# An antibody Fv against a Methylobacter acyl carrier protein

The binder covered a surface of the Methylobacter acyl carrier protein where a long, acidic loop runs beside helices bearing hydrophobic side chains. Every structure and every effect on binding described here was a model's prediction, presumably reasonable but never measured.

Target sequence: MTPQAEHHLTRDHIFTVMQAQLKKLADSYETIPEEIHWSDSIMTDLGFDSITVVELCCAVEEALQIKELPLNQWLNEQSEKDGERYTIASFVDLVLSANAPH

Starting Fv: VH: QVQLVQSGAEVKKPGSSVKVSCKASGGTFSLFEFSWVRQAPGQGLEWMGWISILMRATNYAQKFQGRVIITADESSNTAYMELNSLKSEDTAVYYCAKHAGSELKLTPGKKVGGLDIWGQGTMVTVSS VL: DIVLTQTPLSLPVSLGDQASISCRSSQSLVNRNGTNSLHWYLQKPGQSPKLLIYKVSNRASGVPDRFSGSGSGTDFTLKISRVEAEDLGVYFCSQDLKYMTVTFGAGTKLELK

In silico complex, binder last:
């Protein structure tokens, strides 16, 4: 028996929560792809604009009961990449690293 | 409440460059996305490119690829469009326009789409 | 590349007439969310374009209800039930189906006979 006051998140759990929040946000956007992949870009593959990225961040924070994701840090890191940027995987990794036990 | 004010008219020689500014007031600049659109005298609207301030991303129409550079300066709330290697065919009014959806409205409902706020336009004349 | 074809290019009217402007897209404009990414702008003489109708049929703030939009997929129509002098100008359809990209129709000039 353990009180789960701390959230020990895994990549798969964060991904599942993220898919749920994307579908809830789709009320304003009607639908999203039925299958979302780790390599999908939030921008180019899912078509999210700047305000929708902020809304997603807030929704994930609330659903996972975590405080302030470092969104600006992620945006800076992603903007400097060559190749695939703003991917689902990179956002999941942001959430995971922000909630690391250390 | 958002307003876009562009820099003044310019007269340029062929082969030179022009940089048009678009200063935003109101709203949250870092959430804005802009398009630059031009209109030659008596002609229609021609999309040149797009920028997301937040994502630090640009996309250009193929016609202008390699000649146009769209940038922004968050410290001055100003977007820029630079067009290089000017030709007489580049004589036009150049508009900046803000994409809808830069308001943080969390109420469910359809979001406004399209280019909802336009600058006043900047006449650029290219002549020898 | 998505091409928008407007007809007619010039539409002479008398005040009080009904006017109808067509926009046809080379590809379906239906988003994954079921909406159509087709918008209408009015450019009055000497002014910047202004958003008139967004996502086919939604009037922008301050747009009178004599303006209506309809259509889906590839065929879209803007109607003015009774043309007023302030409605004169050039009407453009526009699409932004693919995020980061915009195209415009060639425009329809609404002018007095």
């Amino acid at each position: 028996m353990t009180p789960q006051a701390e959230h020990h998140l895994t990549r798969d759990h964060i991904f599942t929560v993220m898919q749920a929040q994307l579908k809830k946000l789709a009320d304003s956007y009607e639908t999203i792809p039925e299958e979302i992949h780790w390599s999908d870009s939030i921008m180019t593959d899912l078509g999210f604009d700047s305000i929708t990225v902020v809304e997603l961040c807030c929704a994930v924070e609330e659903a996972l009961q975590i405080k302030e994701l470092p969104l600006n840090q992620w945006l800076n890191e992603q903007s400097e990449k060559d190749g695939e940027r703003y991917t689902i995987a990179s956002f999941v990794d942001l959430v995971l690293s922000a909630n690391a036990p250390h | 409440q958002v307003q876009l004010v562009q820099s003044g008219a310019e007269v340029k020689k062929p082969g030179s460059s022009v940089k048009v500014s678009c200063k935003a007031s109101g709203g949250t600049f870092s959430l804005f996305e802009f398009s630059w659109v031009r209109q030659a005298p008596g002609q229609g609207l021609e999309w040149m490119g797009w920028i997301s301030i937040l994502m630090r991303a640009t996309n250009y129409a193929q016609k202008f690829q390699g000649r146009v550079i769209i940038t922004a300066d968050e410290s001055s709330n100003t977007a820029y469009m630079e067009l290089n290697s000017l030709k007489s065919e580049d004589t036009a009014v150049y508009y900046c326009a803000k994409h809808a959806g830069s308001e943080l409205k969390l109420t469910p409902g359809k979001k406004v789409g399209g280019l909802d706020i336009w600058g006043q336009g900047t006449m650029v004349t290219v002549s020898s | 590349d998505i091409v928008l074809t407007q007809t007619p290019l010039s539409l002479p009217v008398s005040l009080g007439d009904q006017a109808s402007i067509s926009c046809r897209s080379s590809q379906s404009l239906v988003n994954r969310n079921g909406t159509n990414s087709l918008h209408w702008y009015l450019q009055k003489p000497g002014q910047s374009p202004k958003l008139l109708i967004y996502k086919v049929s939604n009037r922008a703030s301050g747009v009178p209800d004599r303006f209506s939009g309809s259509g889906s997929g590839t065929d879209f129509t803007l109607k003015i039930s009774r043309v007023e002098a302030e409605d004169l100008g050039v009407y453009f359809c526009s699409q932004d189906l693919k995020y980061m990209t915009v195209t415009f129709g060639a425009g329809t000039k609404l002018e007095l006979k």

Numbering is sequential along each chain rather than by an antibody scheme. Binder residues are marked VH or VL, and unmarked residues belong to the target.

## CDR-H2 near M43 and Y86

Round 1 tested VH M55D. The methionine had rested against M43, V53 and Y86, its backbone hydrogen-bonded to Y86. Against the target, the edit made for a worse predicted binder. No reliable pose emerged, probably because a charge was costly to bury among these largely nonpolar residues.

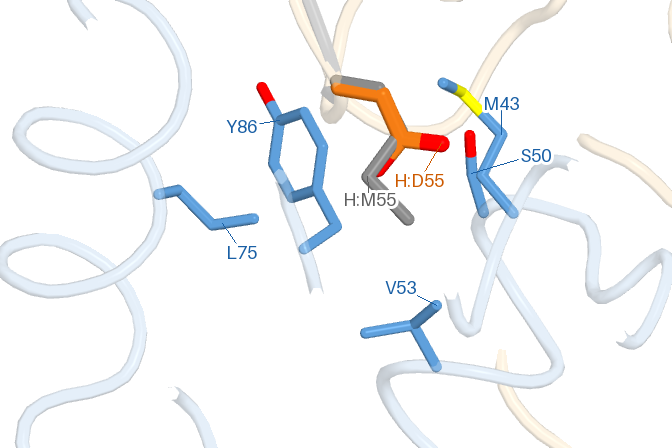
VH M55D laid onto the earlier pose, with the old side chain gray, the new one orange and target residues, including M43, V53 and Y86, blue. In every panel, a dashed line is a polar contact in that particular model; some don't hold up in repeat predictions, and the text doesn't count them.

Round 2 replaced the same methionine through VH M55F, which greatly improved predicted binding and became the working design. Phenylalanine kept the old contacts and added F48 and D49, while VL Y99 gained a hydrogen bond to the F48 backbone. A broad, flat ring presumably filled this site more completely.

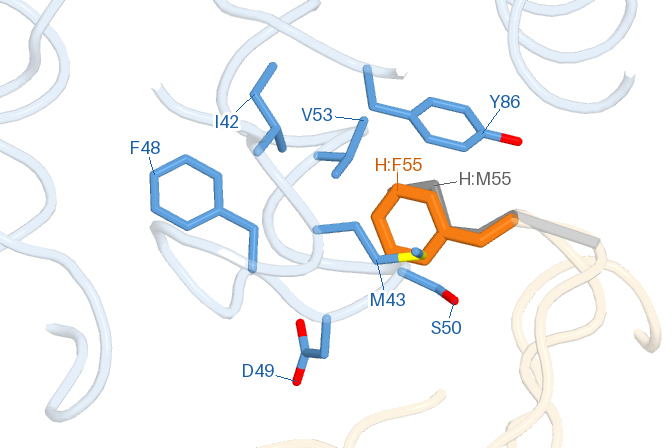
VH M55F among M43, F48, D49, V53 and Y86.

## The VH loops near V53 and Y29

Round 3 combined VH L54F in CDR-H2 with VH K111Y in CDR-H3. The leucine had touched S50, V53 and L75, and the lysine had lain against Y29 and hydrogen-bonded to it. The pair left predicted affinity about unchanged and was not kept. Phenylalanine additionally reached V54 and L71, while tyrosine met E30 instead of Y29. The edits might each have been neutral, or might have cancelled.

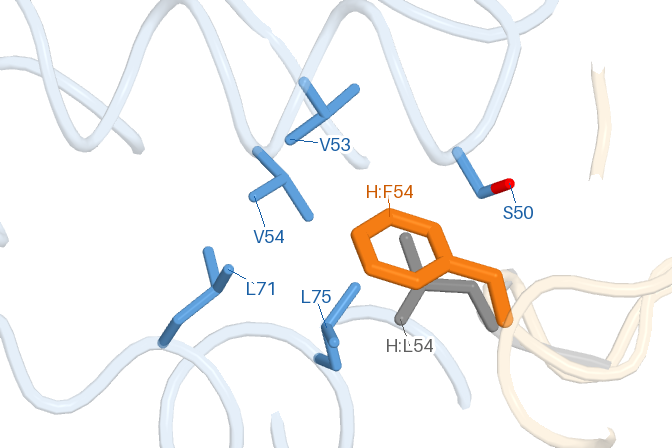
VH L54F beside S50, V53, V54, L71 and L75.

Round 4 evaluated VH K111Y alone, again replacing the partner of Y29. The result was a looser predicted binder than the working design. Tyrosine touched Y29 but made no hydrogen bond to it. Losing that bond, or a positive charge near an acidic loop, plausibly accounted for the cost.

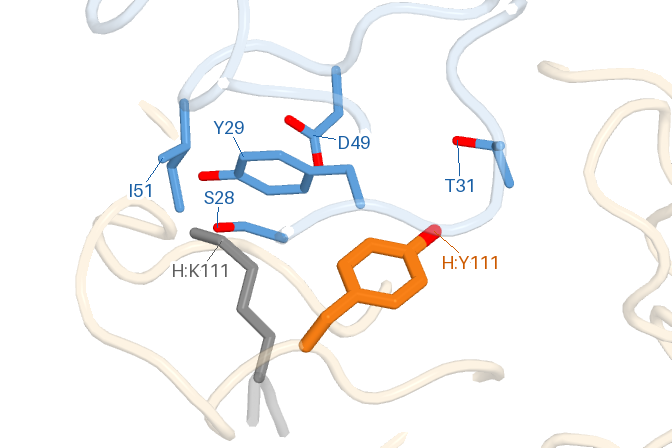
VH K111Y near S28, Y29 and D49.

Round 5 paired VH L54V with VH F55V, shortening side chains that had together covered M43, F48, D49, S50, V53, L75 and Y86. Relative to the working design, the variant was predicted to bind far worse. It could not be placed with confidence. The valines probably lacked reach, though neither could be blamed individually.

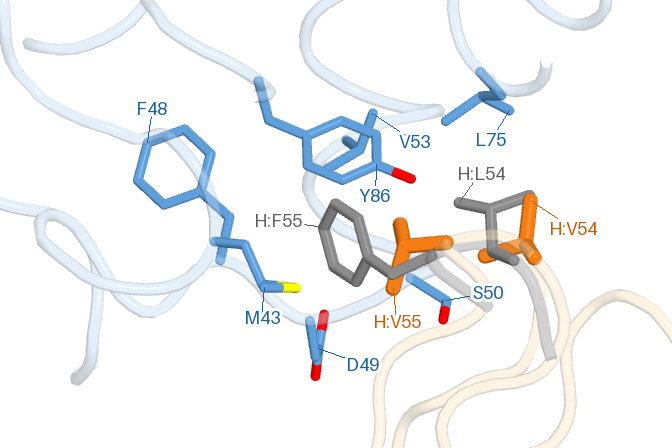
VH L54V and VH F55V laid onto the earlier pose near M43, V53, L75 and Y86.

Round 6 introduced VH L54E where leucine had met S50, V53 and L75. For predicted binding, the edit was strongly detrimental. The pose was uncertain, but a carboxylate would likely have shed water here without finding a compensating charge.

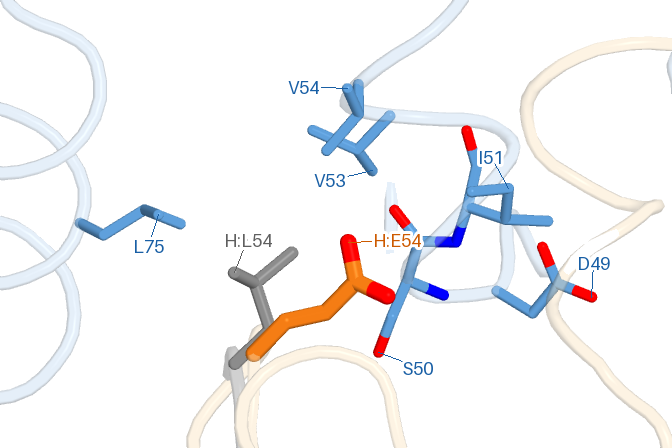
VH L54E laid onto the earlier pose near S50, V53 and L75.

Round 7 changed that same leucine through VH L54F alone. This made for a better predicted binder and was carried forward. The ring retained S50, V53 and L75 and extended to V54 and L71, while S50 exchanged a hydrogen bond with VH E33 for one with the VH L31 backbone. Wider hydrophobic coverage likely explained the gain, which VH K111Y had apparently masked in round 3.

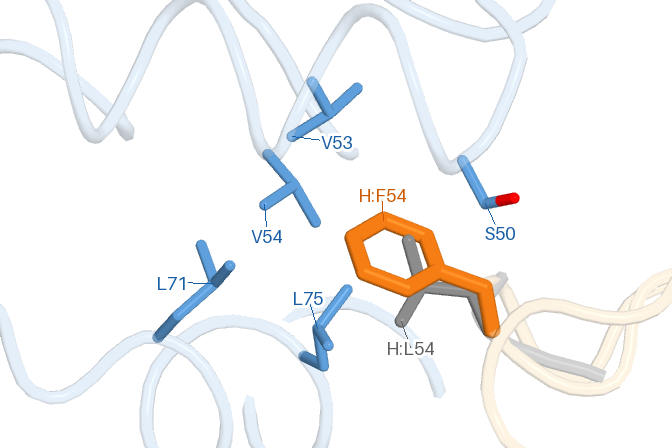
VH L54F with S50, V53, V54, L71 and L75.

Round 8 combined the reversion VH F54L with VH K105P in CDR-H3. The ring had spanned the patch from S50 to L75, whereas the lysine had only grazed Y29, I51 and E55. Together the edits worsened modelled binding. Leucine gave up V54 and L71, proline made no lasting contact, and VL K55 lost its salt bridge to E30. The reversion could have sufficed to explain this, leaving the proline's effect unknown.

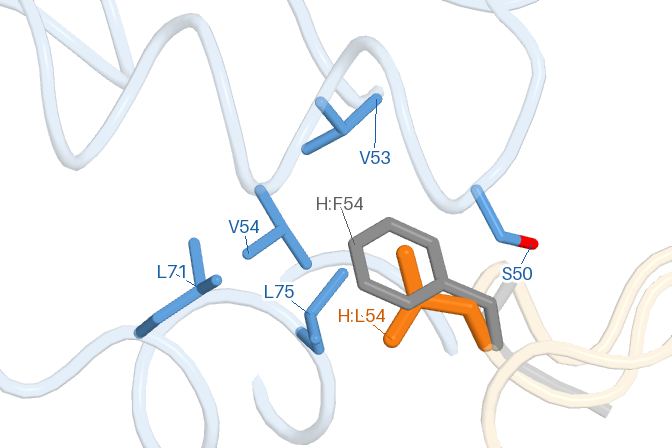
VH F54L beside V53, V54, L71 and L75.

## CDR-H3 and CDR-L1 around D49 and E30

Round 9 tested VH G101H, at a glycine that had just brushed D49 and I51. The edit kept predicted affinity about the same and was set aside. Histidine settled against both residues, but the salt bridge from VL K55 to E30 disappeared, possibly offsetting the added packing.

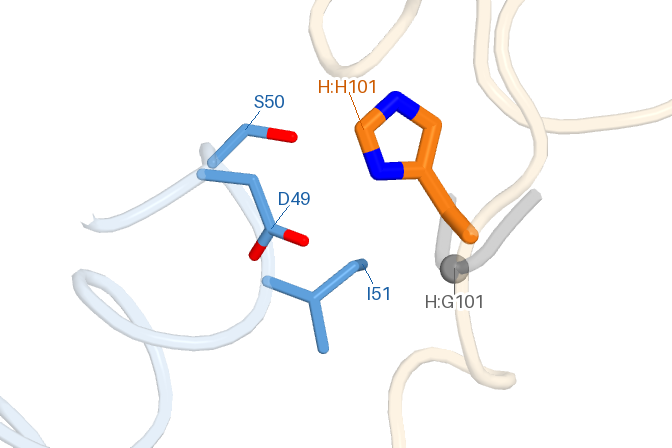
VH G101H beside D49, S50 and I51.

Round 10 evaluated VH L106I with VH G109A, at residues that had lightly touched E55 and S28, respectively. The resulting binder was predicted to be looser than the working design. Neither new residue held a steady contact. Such marginal losses explained little, although an altered loop shape was possible.

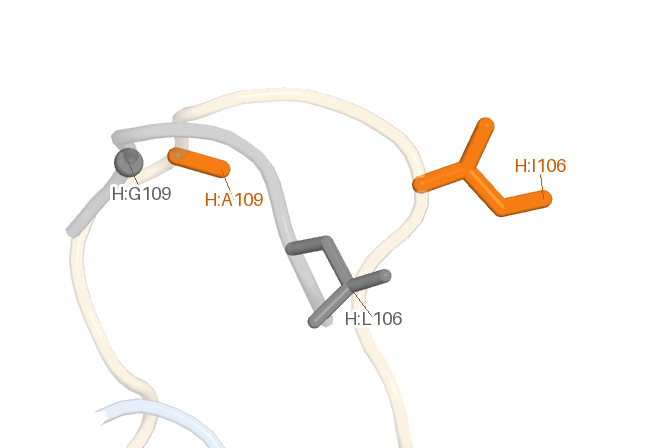
VH L106I and VH G109A, with the old binder laid onto the new pose and no target residue close enough to draw.

Round 11 joined VH G101H to VL T35K in CDR-L1. The glycine had skimmed D49 and I51, and the threonine had rested on E30. The pair was predicted to bind better than the working design, and both edits were kept. Histidine contacted D49 and I51, lysine contacted E30 and T31, and VH S102 gained packing against Y29 and I51, although VH K111 lost a salt bridge to D49. Since histidine alone had been neutral, the VL edit seemed to matter, by itself or in combination. Lysine formed no salt bridge, so charge pairing was not an evident cause.

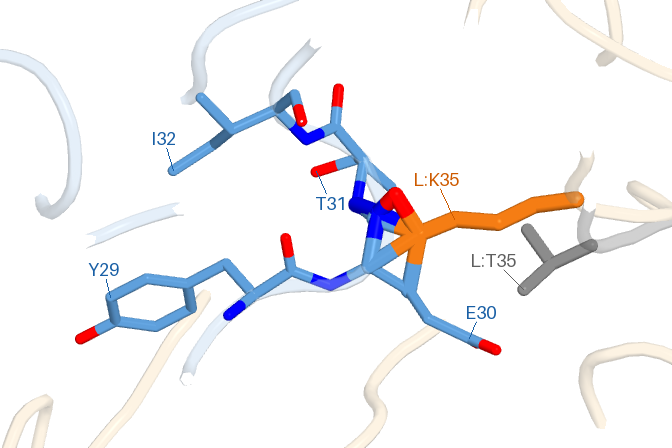
VL T35K near E30 and T31, with the old binder laid onto the new pose.

## CDR-H2 and CDR-L1 across the helices and acidic loop

Round 12 tested VH R56L. The arginine had lain along L75 and S79 and hydrogen-bonded to N76. For computed binding, the edit was detrimental. Leucine retained only S79, suggesting that this position benefited from a long side chain with a polar tip.

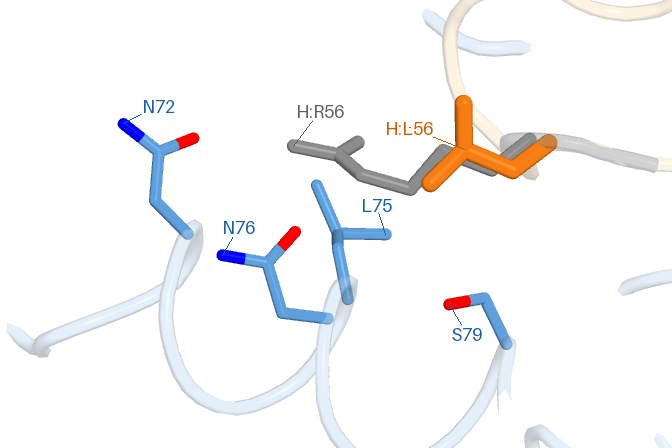
VH R56L near L75, N76 and S79.

Round 13 introduced VL R32S. The arginine had touched P33, hydrogen-bonded to H37 and the E35 backbone, and formed a salt bridge with D40. The edit made for an essentially unchanged predicted binder and was not adopted. Serine had no stable contact with the target. Perhaps the arginine's polar bonds had been worth little more than those it could make with water.

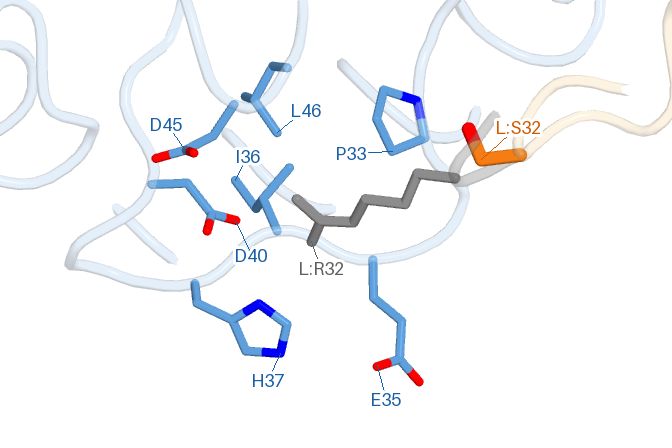
VL R32S near P33, E35, H37 and D40.

Round 14 considered VH F55L, at the ring that had contacted M43, V53 and Y86. The edit greatly worsened predicted binding. No dependable pose remained. Hydrophobicity alone was apparently insufficient, and branched leucine may have lacked the reach or shape of phenylalanine and methionine.

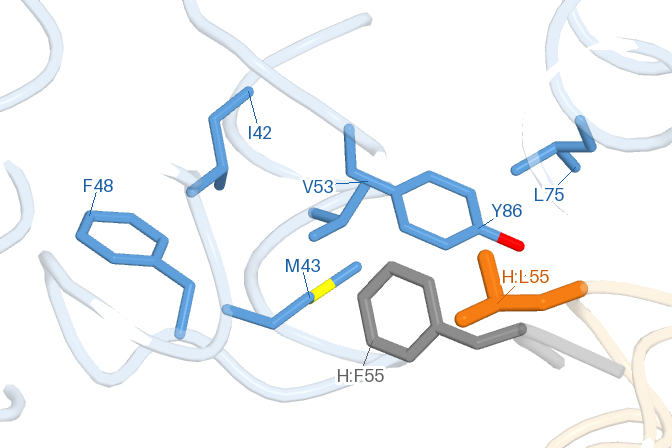
VH F55L among M43, F48, V53 and Y86.

Round 15 tested VL K35G, removing the side chain that had lain against E30 and T31. Predicted affinity stayed about the same, and the working design kept its lysine. Glycine scarcely reached E30, VL N33 regained contact there, and VL R32 lost its bonds to E35 and D40. Lysine itself thus seemed dispensable. The gain in round 11 may have involved removing threonine, but the contacts did not settle this.

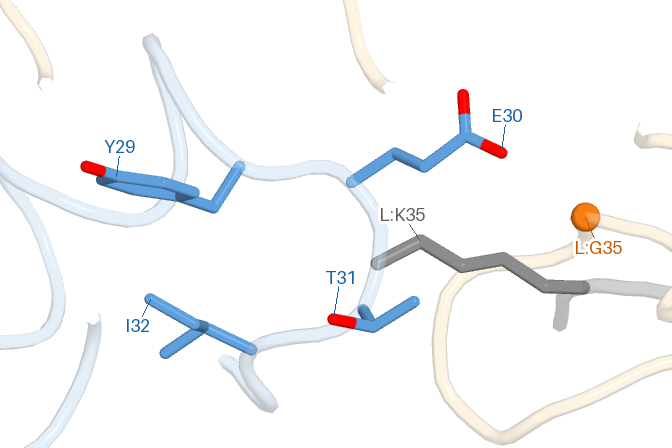
VL K35G near Y29, E30 and T31.

## The whole interface

The best design came from round 11 and carried VH L54F, VH M55F, VH G101H and VL T35K. It was predicted to bind far better than the starting Fv, with a confidently modelled interface.

Final Fv: VH: QVQLVQSGAEVKKPGSSVKVSCKASGGTFSLFEFSWVRQAPGQGLEWMGWISIFFRATNYAQKFQGRVIITADESSNTAYMELNSLKSEDTAVYYCAKHAHSELKLTPGKKVGGLDIWGQGTMVTVSS VL: DIVLTQTPLSLPVSLGDQASISCRSSQSLVNRNGKNSLHWYLQKPGQSPKLLIYKVSNRASGVPDRFSGSGSGTDFTLKISRVEAEDLGVYFCSQDLKYMTVTFGAGTKLELK

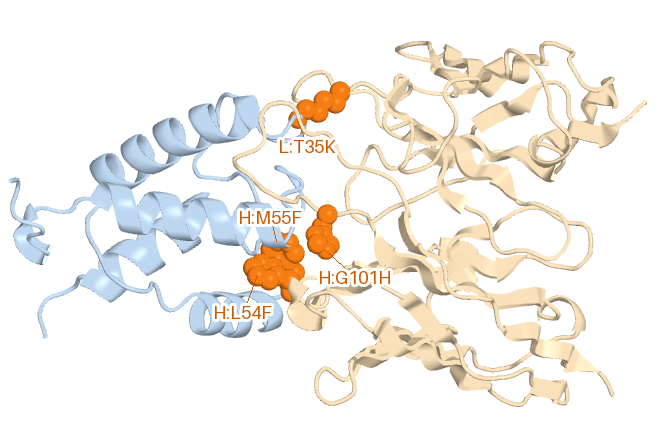
The final complex, with the target pale blue, the binder pale orange and the side chains that differ from the start as orange spheres.

The predictions favored an interface carried by two neighboring aromatic rings in CDR-H2: VH F54 against S50, V53, V54, L71 and L75, and VH F55 against M43, V53 and Y86. They also preferred long, basic side chains at VH R56, which hydrogen-bonded to N76, and at VH K111, which ended in a salt bridge with E30. VH H101 was favorable only as part of a pair with the edit at VL 35, while the basic side chains at VL 32 and VL 35 could each be removed at little predicted cost.

The changes to avoid, by these predictions, were acidic or smaller branched residues at VH 54 and VH 55, leucine at VH 56, tyrosine at VH 111, and the combination of VH L106I with VH G109A.